# Side-chain changes in a nanobody against a DUF4258 protein

The surface covered by the binder combines exposed strands, rich in hydrophobic side chains, with a neighbouring helix and short loops. It belongs to a DUF4258 domain-containing protein from Synechococcales, and the binder is a 119-residue nanobody.

Target sequence: MQFSQHALDKCALYGVNPELVQDALASGETFLDLNRGGSRARVFEFLDRPWVAVLTPDDARVITVYPTDQRTVEARRAGGRWLFLNR

Starting nanobody: QVQLVESGGGLVQAGGSLRLSCAASGYTSSIGSMGWYRQAPGKERELVAGINRSGTATYYADSVKGRFTISRDNAKNTVYLQMNSLKPEDTAVYYCAATSATSRRPSYWGQGTQVTVSS

The predicted pose of the binder on its target:
Amino acid sequence: MQFSQHALDKCALYGVNPELVQDALASGETFLDLNRGGSRARVFEFLDRPWVAVLTPDDARVITVYPTDQRTVEARRAGGRWLFLNR
Amino acid sequence: QVQLVESGGGLVQAGGSLRLSCAASGYTSSIGSMGWYRQAPGKERELVAGINRSGTATYYADSVKGRFTISRDNAKNTVYLQMNSLKPEDTAVYYCAATSATSRRPSYWGQGTQVTVSS
Repeated sequence: MQFSQHALDKCALYGVNPELVQDALASGETFLDLNRGGSRARVFEFLDRPWVAVLTPDDARVITVYPTDQRTVEARRAGGRWLFLNR
Repeated sequence: QVQLVESGGGLVQAGGSLRLSCAASGYTSSIGSMGWYRQAPGKERELVAGINRSGTATYYADSVKGRFTISRDNAKNTVYLQMNSLKPEDTAVYYCAATSATSRRPSYWGQGTQVTVSS
């Protein structure tokens, strides 16, 4: 999966190695973001917390990455913003 | 445990309409967003339409926009797909699926209902 320059800049901002982030993405789950017109959010565990990678519709490119928390992930699932697509 | 049961499929002539229903039962508080998927023979399963828990945001595949409408009735734990102006290429098994509210399980799926559109 290819990282955009913005995603690389986010990795630098958060002090994380993009190669390690890319490895962690493999264990994630992808959701359709119903509030963002079909954009995709891949949720994955990294550095003992959940993170989100926003993907292009073809899942070929990471647009951005950011850390989040379990409460937010569960709220997005339960509140119905995120529709599960695949592992 | 959550069970999803689809109904309303069948044989219809092109240009016709069908309404699919997906009734959820069991521990329905664990259900977030819901969607309809379809799989035609020899093709990959594709998302057709999705709806958030409150019914305020929806998604449609380009191939069905303007013809299909997803809705939900949370008092009945049921999601619907109104399919109008049906075409032979809409022929598929239609599956209802729900996103689990917890991260312990990704989703729940029904067994599917056949929709066949004759020319």

Numbering runs sequentially along each chain, without an antibody scheme. The structures, and every verdict on whether binding rises, falls or holds, are computed rather than measured. Each round applies swaps to the parent, the best binder so far.

## 1. Round A101P/S103R

In the binder's CDR3, Ala101 rests against target Ala78, and Ser103 hydrogen-bonds to target Gln70. Following A101P/S103R, the complex shows essentially unchanged predicted binding, and the parent stays.

Pro101 keeps the Ala78 contact, while Arg103 gives up Gln70 and only grazes the target around Glu29 and Glu45. Binder Arg105 and Pro106 lose backbone hydrogen bonds to target Arg77, but new packing by binder Asn52 and Thr99 may compensate.

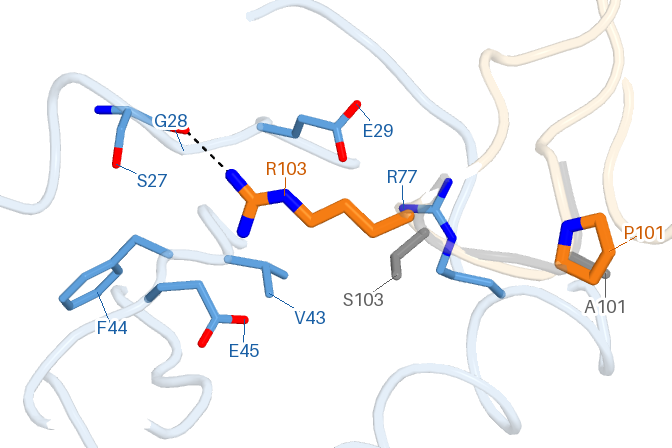
A101P/S103R near target Glu29, Glu45 and Arg77, with old side chains gray, new ones orange and target residues blue. Only one of the repeated predictions is pictured each time, with dashes for its possible hydrogen bonds; only those that persist from model to model count as bonds in the text.

## 2. Round Y59K/T99L/P106G

The binder's CDR2 Tyr59 lies against target Leu32 and Gly38. In CDR3, Thr99 packs against target Phe31 and Phe84 and hydrogen-bonds to the Phe84 backbone, while Pro106 touches Phe84 and bonds through its backbone to Arg77. Benchmarked against the parent, Y59K/T99L/P106G ranks far lower for predicted binding.

No reliable docked structure emerges. Losing an aromatic ring and loosening CDR3 with glycine are both plausible costs, but the swaps cannot be separated.

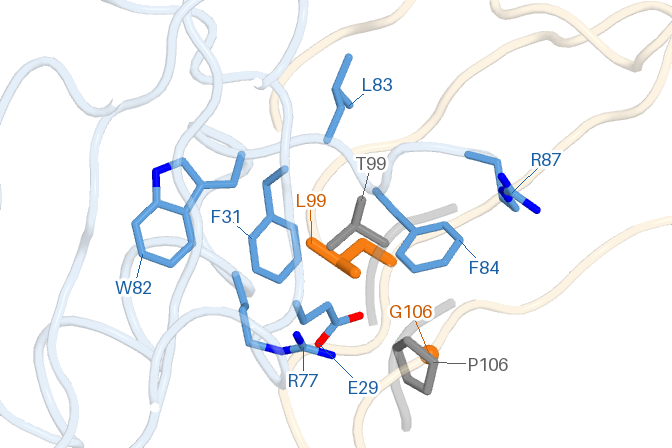
T99L and P106G beside target Phe31, Arg77 and Phe84.

## 3. Round R53L/S103D

The binder's CDR2 Arg53 skims target Ala78, Gly79 and Gly80, and Ser103 bonds to target Gln70. With R53L/S103D, predicted binding moves sharply downward.

The variant cannot be placed with confidence. Leucine removes a polar side chain beside exposed target backbone, and aspartate may bring negative charge too near target Glu74; either could contribute.

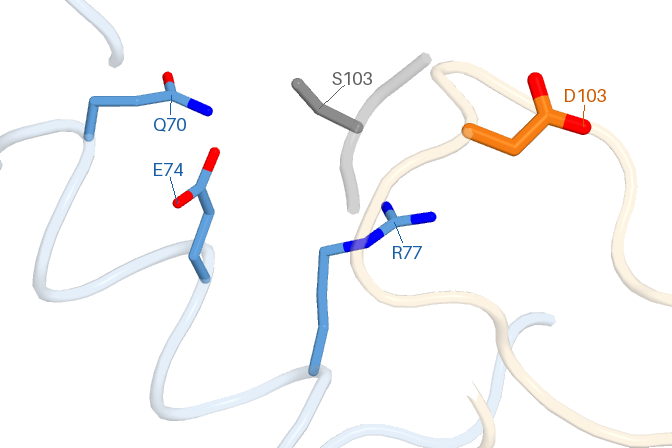
S103D near target Gln70, Glu74 and Arg77, with the variant laid onto the parent's pose.

## 4. Round A57P/R105S

The binder's CDR2 Ala57 lightly touches target Leu34 and Asn35, and CDR3 Arg105 bonds through its backbone to target Arg77. The A57P/R105S binder is predicted to be far looser than the parent.

Its position on the target is uncertain. Serine could make the same backbone bond, so the contacts offer little explanation, although proline might distort CDR2.

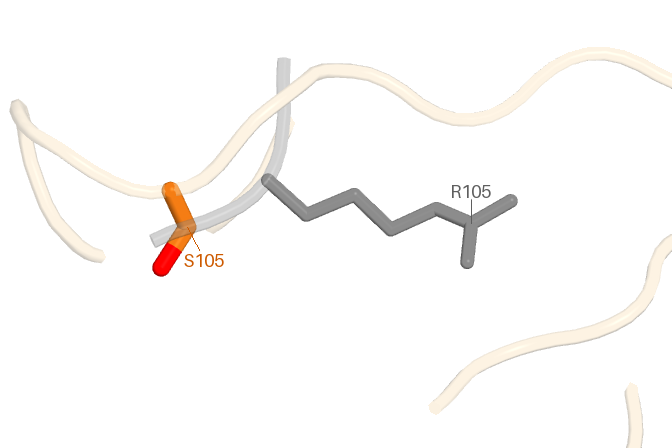
R105S, with no target residue close enough to be drawn.

## 5. Round I31V/T58V/T99Y

Binder Ile31 in CDR1 and Thr58 in CDR2 just reach target Ala78 and Leu34, respectively, whereas Thr99 sits against target Phe31 and Phe84. When assessed, I31V/T58V/T99Y is predicted to bind much less strongly than the parent.

No trustworthy complex results. The valines are modest changes at the margin, so crowding by the bulky tyrosine is a reasonable, unproven suspect.

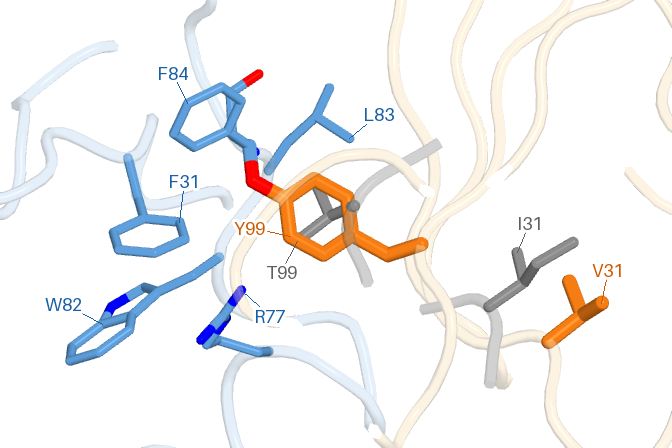
T99Y and I31V with target Phe31, Trp82 and Phe84.

## 6. Round S33P/Y59S/S100N

The binder's CDR1 Ser33 packs against target Gly80 and Leu83 and hydrogen-bonds to the Trp82 backbone. Binder Tyr59 covers target Leu32, and the CDR3 Ser100 backbone bonds to target Arg77. Following S33P/Y59S/S100N, the complex shows severely impaired predicted binding.

The docking is again unresolved. Proline may strain CDR1, and serine is probably too small to cover Leu32.

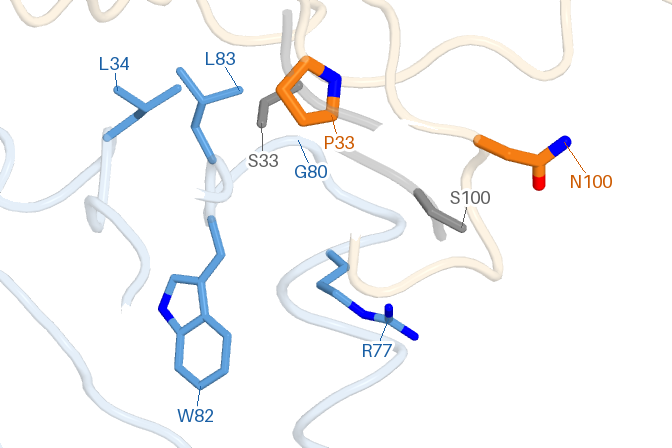
S33P and S100N near target Arg77, Gly80, Trp82 and Leu83.

## 7. Round I51F/S100E

The binder's CDR2 Ile51 has only a glancing contact with target Leu34, and Ser100 meets target Arg77 through its backbone. Against the parent, I51F/S100E ranks far lower for predicted binding.

There is no dependable structure to inspect. Position 51 usually faces a nanobody's core, where phenylalanine may not fit, and glutamate near Arg77 does not rescue the pair.

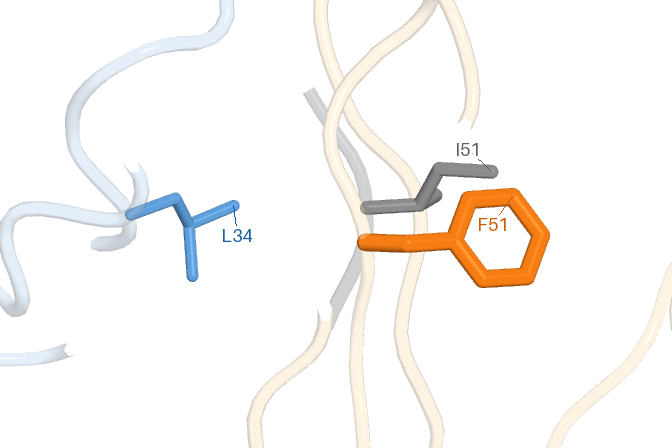
I51F beside target Leu34.

## 8. Round S33A/Y59W/R104K

Binder Ser33 contacts target Gly80, Trp82 and Leu83, Tyr59 lies on target Leu32 and Gly38, and CDR3 Arg104 has no lasting target contact. For S33A/Y59W/R104K, the direction of predicted binding is upward, and this variant becomes the parent.

Ala33 retains the packing without the hydrogen bond, Trp59 covers the same residues as tyrosine, and Lys104 stays free. Binder Asn52 gains packing on target Leu34 and a hydrogen bond to Asn35, while framework Tyr37 picks up packing on target Phe84 as Pro106 loses it. A broader ring and a small nonpolar side chain may seat the binder better, though no swap earns individual credit.

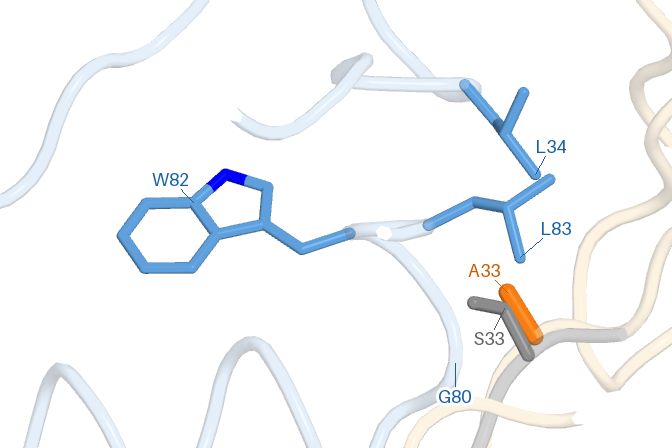
S33A beside target Leu34, Gly80, Trp82 and Leu83.

## 9. Round M34V/P106L

The binder's CDR1 Met34 grazes target Leu83, and Pro106 bonds through its backbone to target Arg77. The M34V/P106L binder is predicted to be tighter than the parent and replaces it.

Val34 remains marginal, whereas Leu106 trades the backbone bond for packing against target Glu29 and Phe84. Binder Thr99 also gains packing on Phe84, although Tyr37 and Ala97 lose theirs and Leu47 leaves target Leu32. Leucine's longer reach could explain the gain, but valine may also help by adjusting the binder's core.

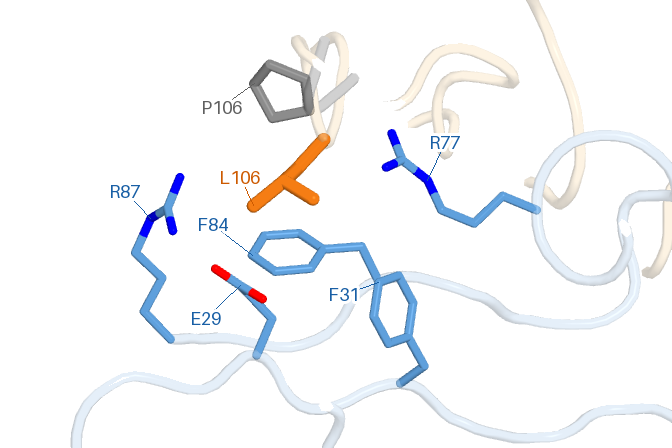
P106L with target Glu29, Phe31, Arg77 and Phe84.

## 10. Round T99L/A101M/T102Q

In CDR3, binder Thr99 packs against and bonds to target Phe84, Ala101 rests on target Ala78, and the Thr102 backbone bonds to target Arg77. T99L/A101M/T102Q is predicted to bind much less strongly than the parent.

Leu99 reaches target Phe31, Arg77, Trp82 and Phe84, Met101 stays on Ala78, and Gln102 makes no stable contact. However, binder Arg53 loses its hold on target Ala78 and Gly79, and Ser100 its bond to Arg77. The added bulk may displace the loops from the helix end.

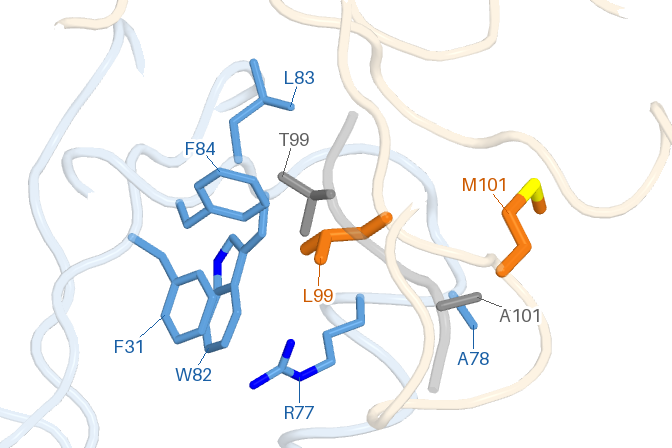
T99L and A101M against target Phe31, Arg77, Ala78 and Trp82.

## 11. Round T99L/A101M/S107A

Binder Thr99 and Ala101 again start on target Phe84 and Ala78, while CDR3 Ser107 only brushes Phe84. Following T99L/A101M/S107A, the complex shows greatly impaired predicted binding.

No convincing arrangement is found. Suspicion falls on the swaps shared with round 10, without distinguishing between them.

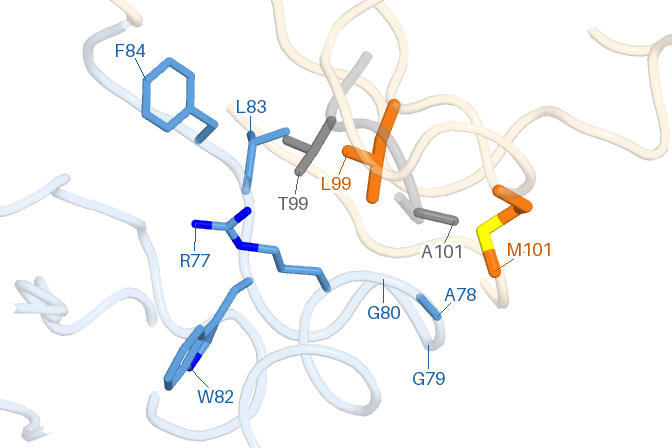
T99L and A101M near target Ala78, Trp82 and Phe84.

## 12. Round T99L/T102Q

Binder Thr99 bonds to the backbone of target Phe84 and packs against that residue, and Thr102 bonds to target Arg77. Benchmarked against the parent, T99L/T102Q ranks higher for predicted binding and is carried forward.

Leu99 gives up the hydrogen bond and nestles against target Phe31, Arg77 and Trp82, a largely hydrophobic setting that should suit it, while Gln102 merely skims Arg77. Binder Leu106 leaves Phe84 but bonds to Arg77, and Ala33 and Leu47 add packing on target Arg81 and Leu85.

Round 10 differs only by A101M, so methionine accounts for that loss, probably because it is too long for the space beside Ala78.

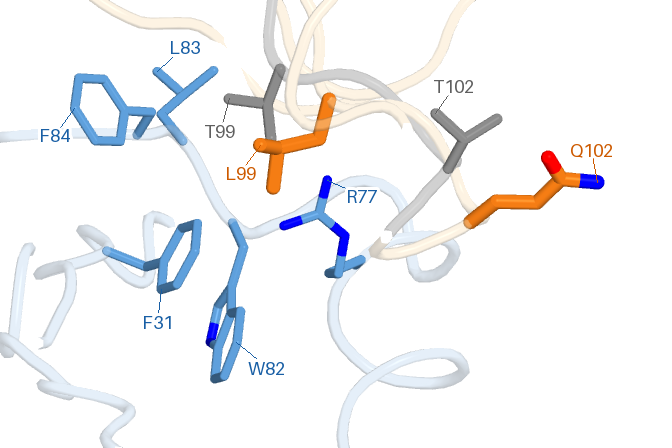
T99L and T102Q with target Phe31, Arg77 and Trp82.

## 13. Round N52S/S100G

The binder's CDR2 Asn52 packs against target Leu34 and hydrogen-bonds to Asn35, and the Ser100 backbone bonds to target Arg77. With N52S/S100G, predicted binding turns steeply downward.

Ser52 appears too short to keep either interaction, although binder Ala57 moves onto Leu34. Gly100 preserves the backbone bond, but its flexibility may explain why binder Ala101 slips off target Ala78.

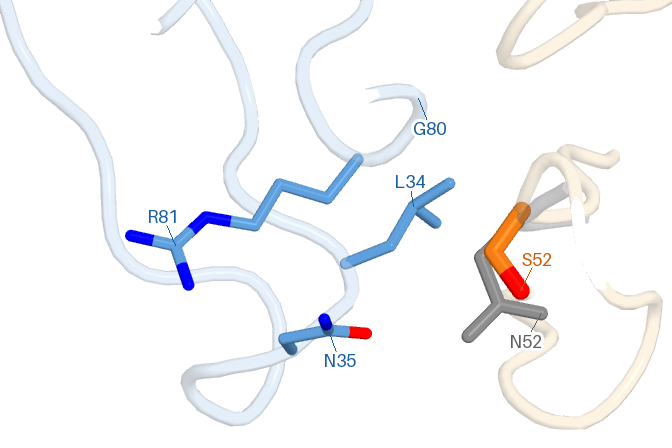
N52S beside target Leu34 and Asn35.

## 14. Round A57S/Q102T

Binder Ala57 grazes target Leu34 and Asn35, and Gln102 grazes target Arg77. The A57S/Q102T binder is predicted to be far looser than the parent.

Ser57 remains peripheral, and Thr102 restores its backbone bond to Arg77, yet binder Ala101 loses its packing on target Ala78. These small changes do not readily explain so large a drop.

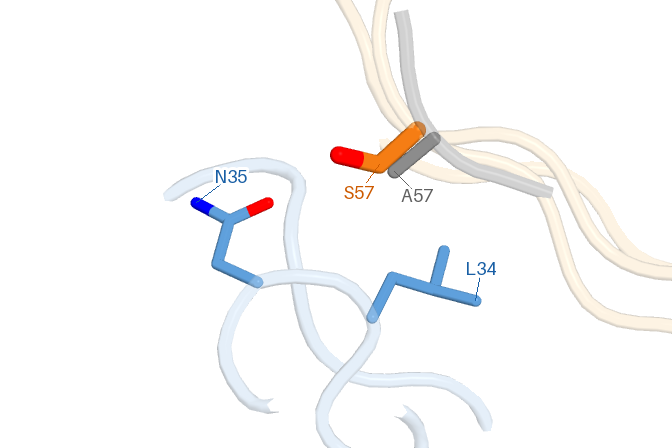
A57S near target Leu34 and Asn35.

## 15. Round S103W/S107I

Binder Ser103 hydrogen-bonds to target Gln70, and Ser107 lightly touches target Arg77 and Phe84. S103W/S107I is predicted to bind less strongly than the parent.

Trp103 loses the bond and scarcely reaches Arg77, while Ile107 and binder Trp109 pack against Phe84. Round 1 tolerated losing the Gln70 bond, so an exposed tryptophan or a shifted loop may be the greater cost.

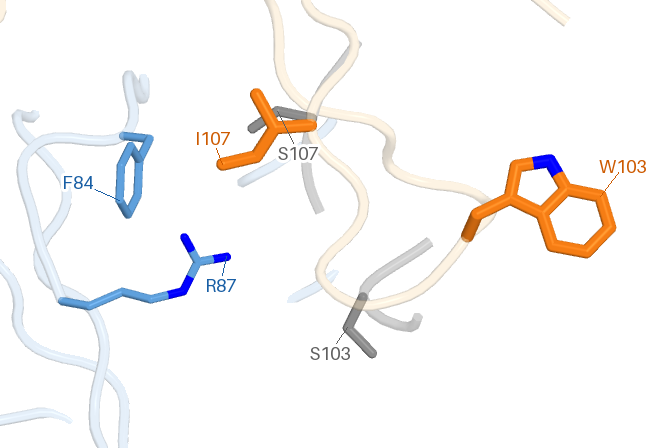
S103W/S107I with target Phe84 and Arg87, the parent laid onto the variant's pose.

## 16. Round L99H/S100D

Binder Leu99 sits against target Phe31, Arg77 and Trp82, and the Ser100 backbone bonds to Arg77. Following L99H/S100D, the complex shows heavily impaired predicted binding.

The variant has no credible pose. Polar histidine may suit the site poorly, and aspartate could disturb the loop.

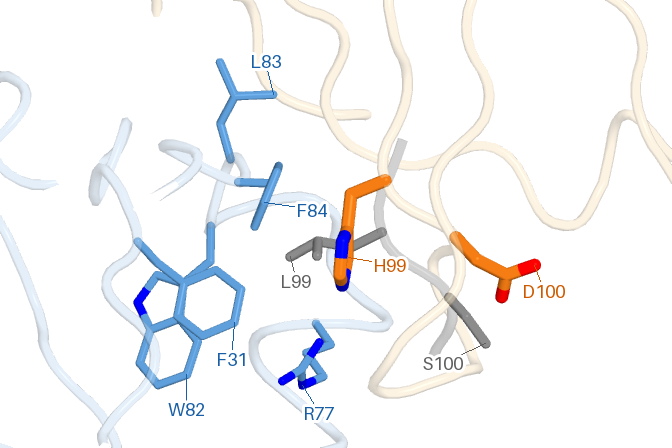
L99H/S100D near target Phe31, Arg77 and Trp82.

## What the target wants

The best design is the round 12 variant, which carries S33A/M34V/Y59W/T99L/T102Q/R104K/P106L. Its predicted binding is far better than the starting design's, with moderate confidence in the modelled interface.

Final nanobody: QVQLVESGGGLVQAGGSLRLSCAASGYTSSIGAVGWYRQAPGKERELVAGINRSGTATWYADSVKGRFTISRDNAKNTVYLQMNSLKPEDTAVYYCAALSAQSKRLSYWGQGTQVTVSS

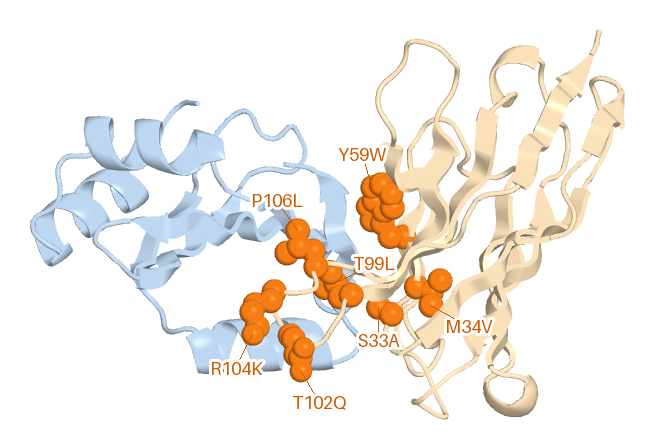
The final complex, with the target pale blue, the binder pale orange and side chains that differ from the start as orange spheres.

The predictions favor nonpolar coverage of the target's strands. On the binder, this means leucine at 99 against target Phe31 and Trp82, an aromatic ring at 59 over Leu32, a small residue at 33 beside Gly80 and Leu83, and leucine at 106 near Glu29. Framework Tyr37 and Leu47 complete the cover over target Leu83, Phe84 and Leu85.

Around this patch they favor polar contacts: binder Asn52 with target Asn35, Arg53 with the backbone of target Ala78 and Gly80, and the CDR3 backbone at 100, 105 and 106 with target Arg77. Binder Ser103 bonds to target Gln70 but appears more replaceable.

The clearest thing to avoid is a long side chain such as methionine at binder position 101, facing target Ala78. Replacing binder Ser100, shortening Asn52, removing the ring at 59, or placing tyrosine or histidine at 99 also accompanies large predicted losses, though always alongside other swaps.